# Shaping a minibinder against a bacterial methyltransferase

The target was a class I SAM-dependent methyltransferase from an Acidimicrobiia bacterium. Its binding site combined an exposed strand with a neighboring patch of hydrophobic side chains and proline-rich loops.

Target sequence: MQRDGGKDTIRRLPPLIAAPEELPDLDGSDHPVRAVTRSVAGDEASWTPAAAAEITERFDELAPDWENRLRPEEFVGLPDACERGLLKPSALCLEVGSGTGFGTVHLAAHFRATIAMDISAGMLALAPPDLAPRVRADGASLPLPDDSVDVVALINMLLFPSEVDRVLRPDGAVLWFNTLGARTPIHLSAEEVAAALPGRWQGIASEALWATWCVLRRAAPDG

Starting binder, 63 residues: MEKYEISVEWEDDSAIVSIGGDPPIEIFIKDVEELEFLLRLLRDIDEEDLEAFIEAVEEKREE

Here is the predicted structure of the unmutated complex.
């Protein structure tokens, strides 16, 4: 019996920045959105119009205070993910779930072209206007053609596997980043992300501070 | 031929462009170059609509 899909699928690299001994103040393991994250990744049909409206309303309520809850240092692993994940600066990057732009800052610094998308107009309005053009969009129904972007970045964002696979060019990559690792409300391991995406995926994973990240690409015989 | 309603709101050096539908597509840009880049990338926007959107945004900025 030959091992299926798991053989050399995810290469783990040593952490670039050691995790602090103290735990972060926030532990999102019990956050209600955790269940949504796993449900959507495993069964996209669970993302109903009612669920989308509820998430949008919640984020719009939080948008005024959102900046005070995030810490910029939690995102410092993004350049590492881009560099060791071998994401080319010339790539067109789509960030889904961009929020108020804390991740977008690093993506815009690395990629020549970045587009930011979020379902919450309140979040997008609070993002610095000079980082990237921004579009209000539902991640489950992206307003982009098939095979139109090189990188899809999901930083503390739900995984909609069919839409991510659809918009991503065949040789493109998924960047998955959880700022507090398993304590992030919207958390999936690299293996869980790879298993949720259609087809076979492989890549690189590592950590920085409390963050976990992975960069995954399709594992095709021809490519 | 009213498949798209457009509204534009400039604030300093940035704009919110709303393109009809339910819900509308909302685009946040710093200049017309970003708008053109996005519109050429978004699906279901043809060349005639793209030109009209760009003109509307430019006209609104000059007010």
């Amino acid at each position: 019996m030959q091992r299926d899909g798991g053989k050399d699928t995810i290469r783990r690299l040593p952490p670039l920045i050691a995790a602090p001994e103290e735990l972060p103040d926030l532990d999102g393991s019990d956050h209600p959105v955790r269940a949504v994250t796993r449900s959507v990744a495993g069964d996209e049909a669970s993302w109903t119009p009612a669920a989308a409206a509820e998430i949008t309303e919640r984020f719009d309520e939080l948008a005024p205070d959102w900046e005070n809850r995030l810490r910029p240092e939690e995102f410092v692993g993004l350049p590492d993910a881009c560099e060791r994940g071998l994401l080319k600066p010339s790539a067109l990057c789509l960030e889904v779930g961009s929020g108020t732009g804390f991740g977008t800052v690093h993506l815009a610094a690395h990629f020549r072209a970045t587009i930011a998308m979020d379902i919450s107009a309140g979040m997008l309005a609070l993002a610095p206007p000079d980082l990237a053009p921004r579009v209000r969009a539902d991640g489950a129904s992206l307003p982009l053609p098939d095979d139109s972007v090189d990188v899809v970045a999901l930083i503390n964002m739900l995984l909609f596997p069919s839409e991510v696979d659809r918009v991503l060019r065949p040789d493109g990559a998924v960047l998955w980043f959880n700022t507090l690792g398993a304590r992030t409300p919207i958390h999936l391991s690299a293996e869980e992300v790879a298993a949720a995406l259609p087809g076979r995926w492989q890549g690189i994973a590592s950590e920085a501070l409390w963050a976990t990240w992975c960069v995954l690409r399709r594992a095709a015989p021809d490519g | 031929m009213e498949k798209y309603e457009i509204s534009v709101e400039w604030e300093d050096d940035s704009a919110i462009v709303s393109i009809g539908g339910d819900p509308p597509i909302e685009i946040f840009i710093k200049d017309v170059e970003e708008l053109e880049f996005l519109l050429r990338l978004l699906r279901d926007i043809d060349e005639e609509d793209l030109e009209a959107f760009i003109e509307a945004v430019e006209e609104k900025r000059e007010e």

The binder began with its third strand hydrogen-bonded to the backbone of target R134 and R136, while its helix covered target L92, I115 and P133. All structures and binding outcomes here were predicted by computation, and none came from an assay.

Each trial mutated the incumbent, the best binder so far, and only improvements were carried forward.

## Trial 1: Position 43

The mutation was R to Y at position 43. This loop arginine lay along target P143, L144 and P145, with a backbone hydrogen bond to P143 and its charge near the similarly positive R166. Once tyrosine was in place, the binder was predicted to bind about as before, and the incumbent stayed. Y43 had no stable contact, so relief from repulsion may have offset the lost interactions.

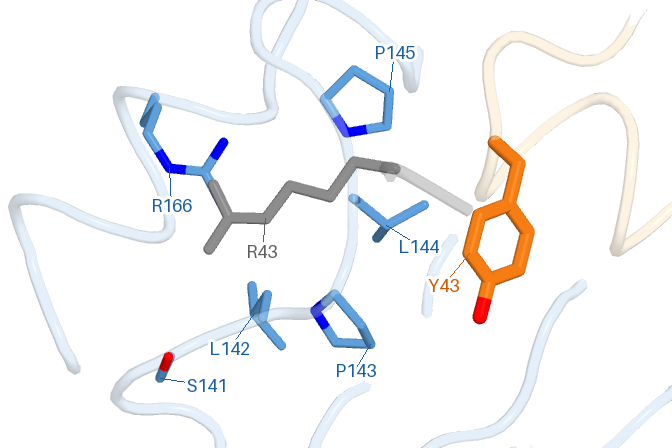
R to Y at position 43 beside target P143, P145 and R166, with the old side chain gray, the new one orange and target residues blue. The close-ups each come from a single predicted structure, whose polar contacts are dashed; the text counts only contacts that most of the models share.

## Trial 2: Positions 26 and 28

The third strand received E to D at position 26 and F to W at position 28. E26 formed a salt bridge with target R136, while F28 touched target L124, A125 and R134. With this pair, the modelled binder gripped about the same, and neither was kept. D26 retained the bridge, and W28 exchanged target A125 for A121 and R136. Both preserved their backbone hydrogen bonds, which may explain the tolerance.

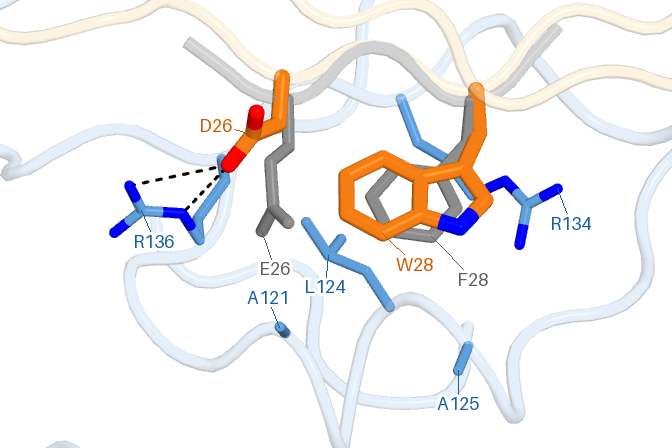
E to D at position 26 and F to W at position 28, near target L124, R134 and R136.

## Trial 3: Positions 20 and 43

G to K at position 20 accompanied R to K at position 43. The loop glycine had no lasting target contact, whereas R43 lay along target P143 to P145. The pair made predicted binding stronger and entered the incumbent. K20 found no steady partner, and K43 reproduced arginine's interactions, so the contacts did not explain the gain.

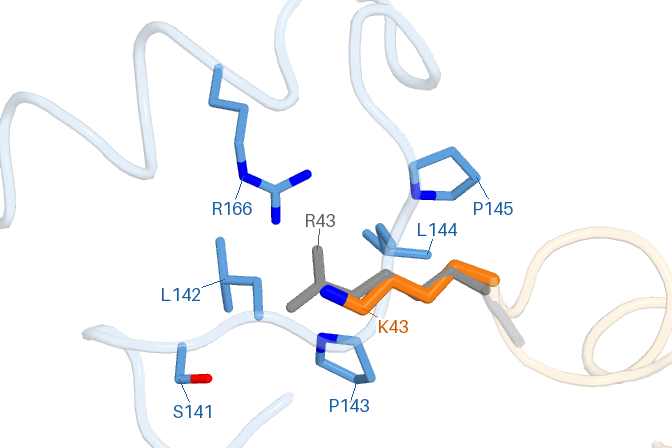
R to K at position 43, beside target P143, L144, P145 and R166.

## Trial 4: Positions 28 and 38

Next came F to E at position 28 and L to V at position 38. F28 touched target A121, L124, A125 and R134, and L38, in the helix, covered target I115, P133 and V135. Once these were introduced, the binder was predicted to bind far more loosely, and both were dropped. E28 gained a salt bridge to R134 but lost its hydrophobic partners, while V38 reached only P133. The lost packing probably outweighed the new charge pair.

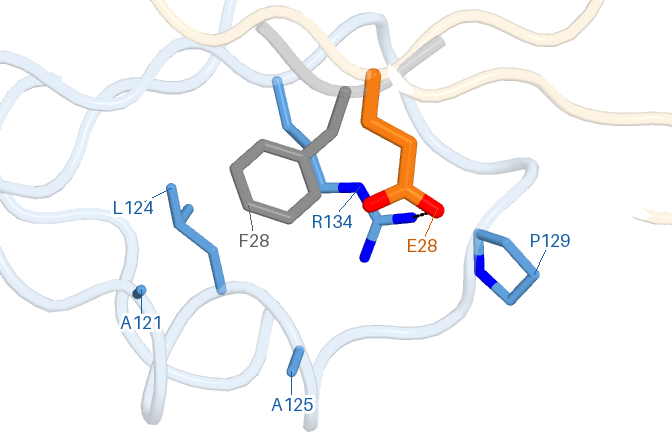
F to E at position 28, near target A121, L124, A125 and R134.

## Trial 5: Position 30

K to Y at position 30 changed a loop residue that grazed target P129 and D130. With tyrosine, the computed grip was about the same, so lysine stayed. The ring rested more fully against both residues, but extra contact on this loop apparently added little.

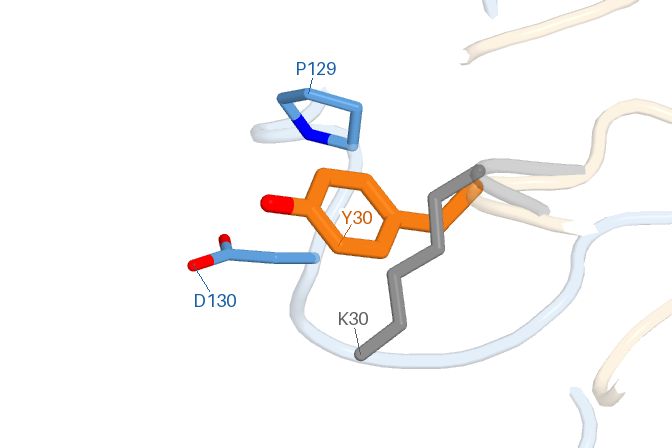
K to Y at position 30, beside target P129 and D130.

## Trial 6: Position 34

E to L at position 34 replaced a helix glutamate resting against target P133. The mutation made predicted binding far weaker and was discarded. L34 still touched P133, but binder F37 lost target I115 and P133, and binder F28 lost target A125. Although other contacts formed, these losses suggested that glutamate helped seat the helix.

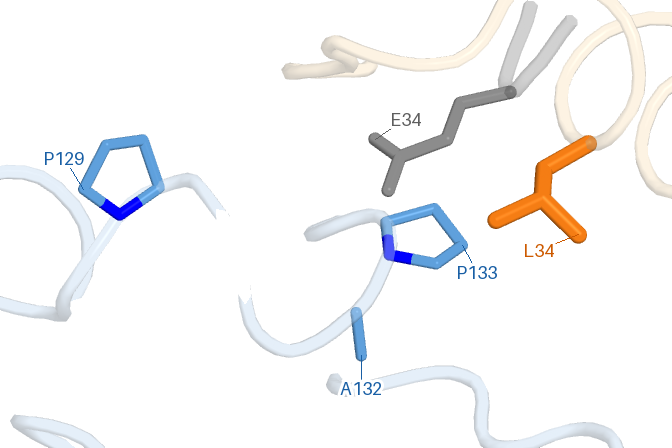
E to L at position 34, near target P129, A132 and P133.

## Trial 7: Positions 26, 28, 41 and 43

This trial combined E to S at position 26, F to Y at position 28, L to F at position 41 and K to Y at position 43. On the target, E26 paired with R136, F28 covered the L124 patch, the helix's L41 touched L92 and I115, and K43 held the P143 loop. Once all were made, the binder was expected to bind more loosely, so the incumbent stood.

S26 lost the salt bridge, Y28 lost target A121 and A125, and Y43 disengaged. Together these losses may have outweighed gains such as F41 reaching target L144 and V149.

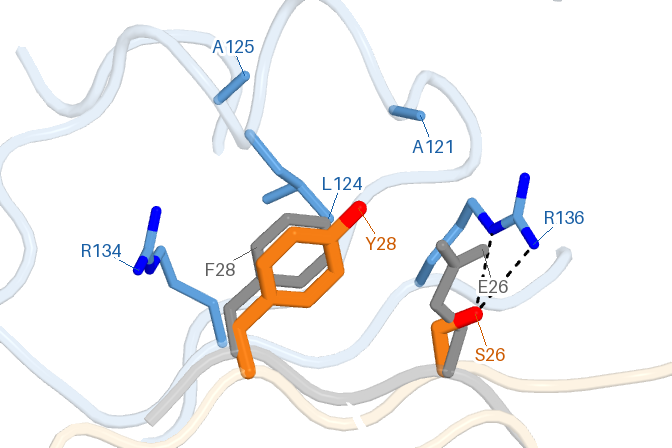
E to S at position 26 and F to Y at position 28, near target L124, R134 and R136.

## Trial 8: Positions 34 and 43

E to I at position 34 was paired with K to E at position 43. The old residues touched target P133 and the P143 loop, respectively. With these mutations, the predicted grip was far worse, and neither survived. The binder could not be placed reliably, leaving its contacts unknown. Losing E34 was a plausible cause, given trial 6, but position 43 could have contributed.

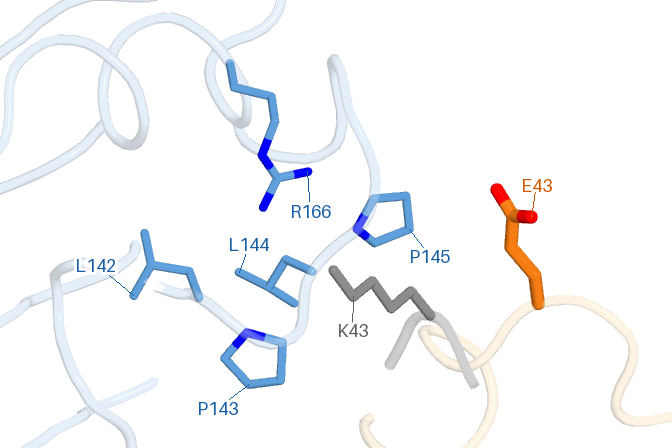
K to E at position 43 near target P143, P145 and R166, with the variant laid onto the incumbent's pose.

## Trial 9: Positions 42 and 43

The loop after the helix received L to V at position 42 and K to L at position 43. Both old residues touched target P143, with K43 extending to L144 and P145. The pair made computed binding weaker and was set aside. V42 only brushed the target, and L43 held no steady contact. Since position 43 had disengaged harmlessly in trial 1, shortening L42 may have mattered.

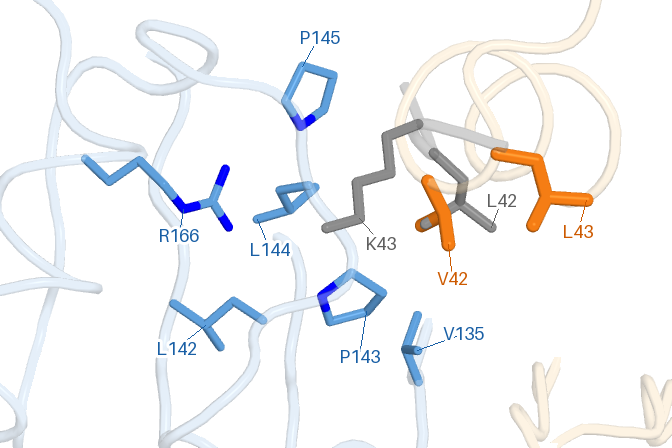
L to V at position 42 and K to L at position 43, beside target P143, L144 and P145.

## Trial 10: Position 41

L to W at position 41 enlarged a helix side chain facing target L92 and I115. Once tryptophan was installed, the binder was predicted to bind much as before, leaving the incumbent unchanged. W41 met the same partners, suggesting room for bulk but little reward for it.

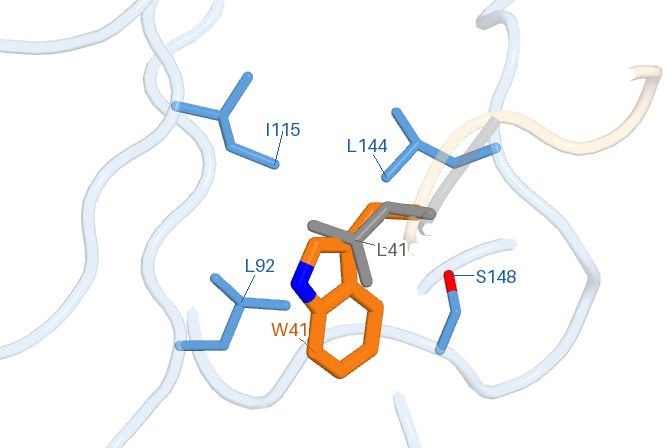
L to W at position 41, near target L92, I115 and L144.

## Trial 11: Positions 34, 38, 41 and 43

The mutations were E to K at position 34, L to V at position 38, L to R at position 41 and K to Y at position 43. Together, the old residues spanned target P133, V135, I115, L92 and the P143 loop. With this set, the modelled binder gripped far worse, and the incumbent remained.

The binder shifted, leaving K34 and V38 with only glancing contacts. Binder R41 and K30 formed salt bridges to target D150 and D130, respectively, but E26 lost target R136 entirely. Putting charge on the helix's hydrophobic face may have contributed, though no mutation was isolated.

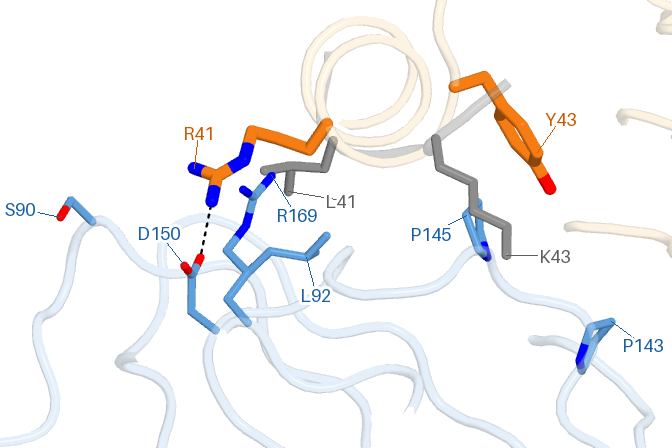
L to R at position 41 and K to Y at position 43 near target L92, P145, D150 and R169, with the old binder laid onto the new pose.

## Trial 12: Positions 23, 26, 28 and 41

P to N at position 23 joined E to D at position 26, F to L at position 28 and L to Y at position 41. The loop proline had no stable partner. On the target, E26 paired with R136, F28 covered the L124 patch, and L41 touched L92 and I115. The combination made predicted binding stronger and became the incumbent.

N23 hydrogen-bonded to target S141, including its backbone, and binder I25 gained contact with target P143. D26 and Y41 kept their predecessors' partners, while L28 retained L124 and R134. The new hydrogen bonds plausibly helped, but the credit belonged to the set.

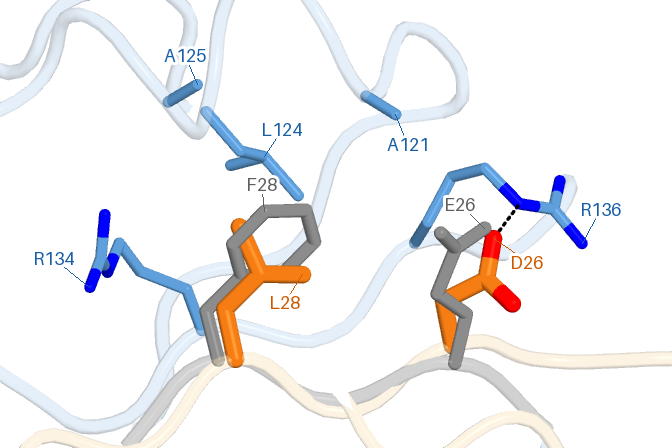
E to D at position 26 and F to L at position 28, near target L124, R134 and R136.

## Trial 13: Position 27

I to L at position 27 altered a strand residue that only skimmed target R134. Once leucine was substituted, the binder was predicted to bind more tightly, and it became the incumbent. L27 settled against target V135. Leucine branches farther from the backbone than isoleucine, which probably suited the approach to that valine.

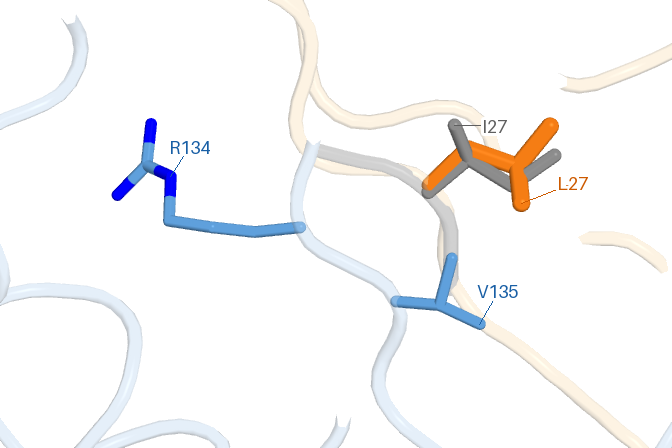
I to L at position 27, beside target R134 and V135.

## Trial 14: Positions 26, 27, 28 and 37

This variant carried D to E at position 26, L to A at position 27, L to F at position 28 and F to Y at position 37. The old strand residues touched target R134 to R136 and L124, while the helix's F37 covered target A113, I115 and P133. With these changes, the computed grip was far worse, and none was kept.

A27 scarcely reached V135, and Y37 traded I115 for a hydrogen bond to the backbone of target T114. Binder N23 and P24 lost their hydrogen bonds to target S141 and R136, although E26 kept the salt bridge and F28 broadened its contacts. Reduced packing at position 27 and the loosened loop were likely contributors.

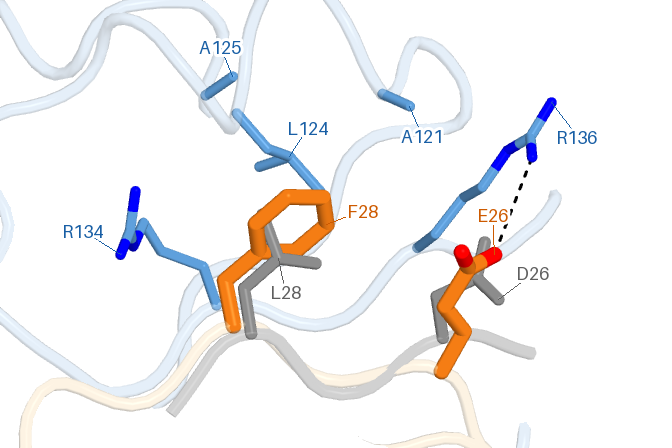
D to E at position 26 and L to F at position 28, near target L124, R134 and R136.

## Trial 15: Positions 26 and 27

D to E at position 26 came with L to G at position 27, replacing the partners of target R136 and V135. The pair made predicted binding far weaker and was rejected. E26 kept the salt bridge, but G27 hardly met the target, and binder N23 and P24 again lost their hydrogen bonds. Glycine offers no side chain for packing and tends to destabilize strands, making it the likelier cause, though E26 could have shared the blame.

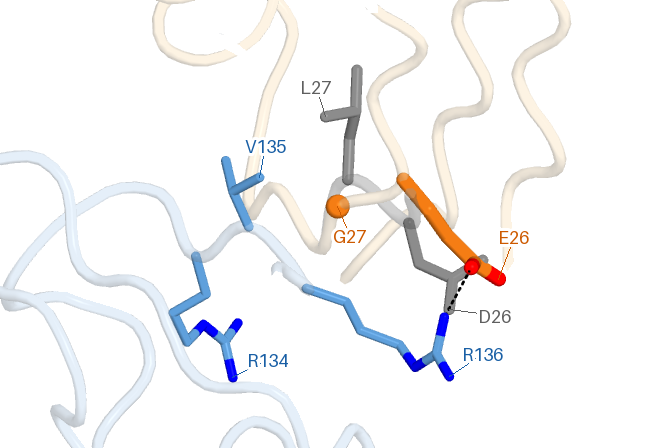
D to E at position 26 and L to G at position 27, beside target R134, V135 and R136.

## Trial 16: Position 42

L to Q at position 42 changed the loop leucine lying against target P143. Once glutamine was in place, the binder was expected to bind more loosely, so leucine stayed. Q42 left P143 and merely brushed target P145. As trial 9 had suggested, the proline ring seemed to favor a hydrophobic partner with enough reach.

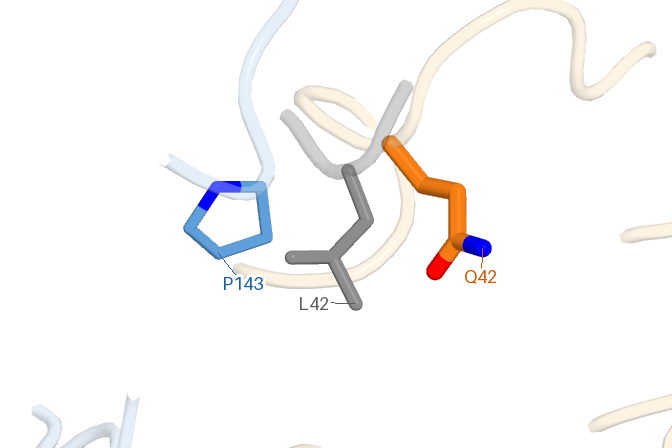
L to Q at position 42, beside target P143.

## What this target wants from a binder

The best design emerged in trial 13, with far stronger predicted binding than the start. It carried the new residues K20, N23, D26, L27, L28, Y41 and K43, and its interface was modelled with confidence.

Final binder: MEKYEISVEWEDDSAIVSIKGDNPIDLLIKDVEELEFLLRYLKDIDEEDLEAFIEAVEEKREE

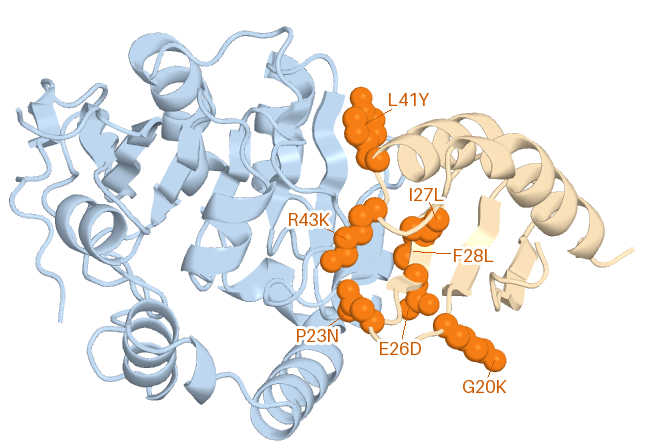
The final complex, with the target pale blue, the binder pale orange and side chains that differ from the start as orange spheres.

The predictions favored a binder strand paired with the backbone of target R134 and R136. It carried an acidic residue at position 26 for R136, leucine at 27 for V135, and a hydrophobic residue at 28 for L124. Leucine at 27 was the only gain traced to a single mutation. Asparagine at 23 added hydrogen bonds to target S141 as part of a favorable set.

On the helix, they favored glutamate at 34, with phenylalanine at 37 and leucine at 38 over target I115 and P133. Position 41 accepted leucine or a large aromatic ring. In the following loop, leucine at 42 suited target P143, while the case for lysine at 43 was less clear.

The predictions argued against replacing binder E34 or making position 42 polar. Combined mutations also warned against shrinking positions 27 or 38 and putting charge at 28 or 41. New salt bridges did not rescue variants that gave up hydrophobic packing.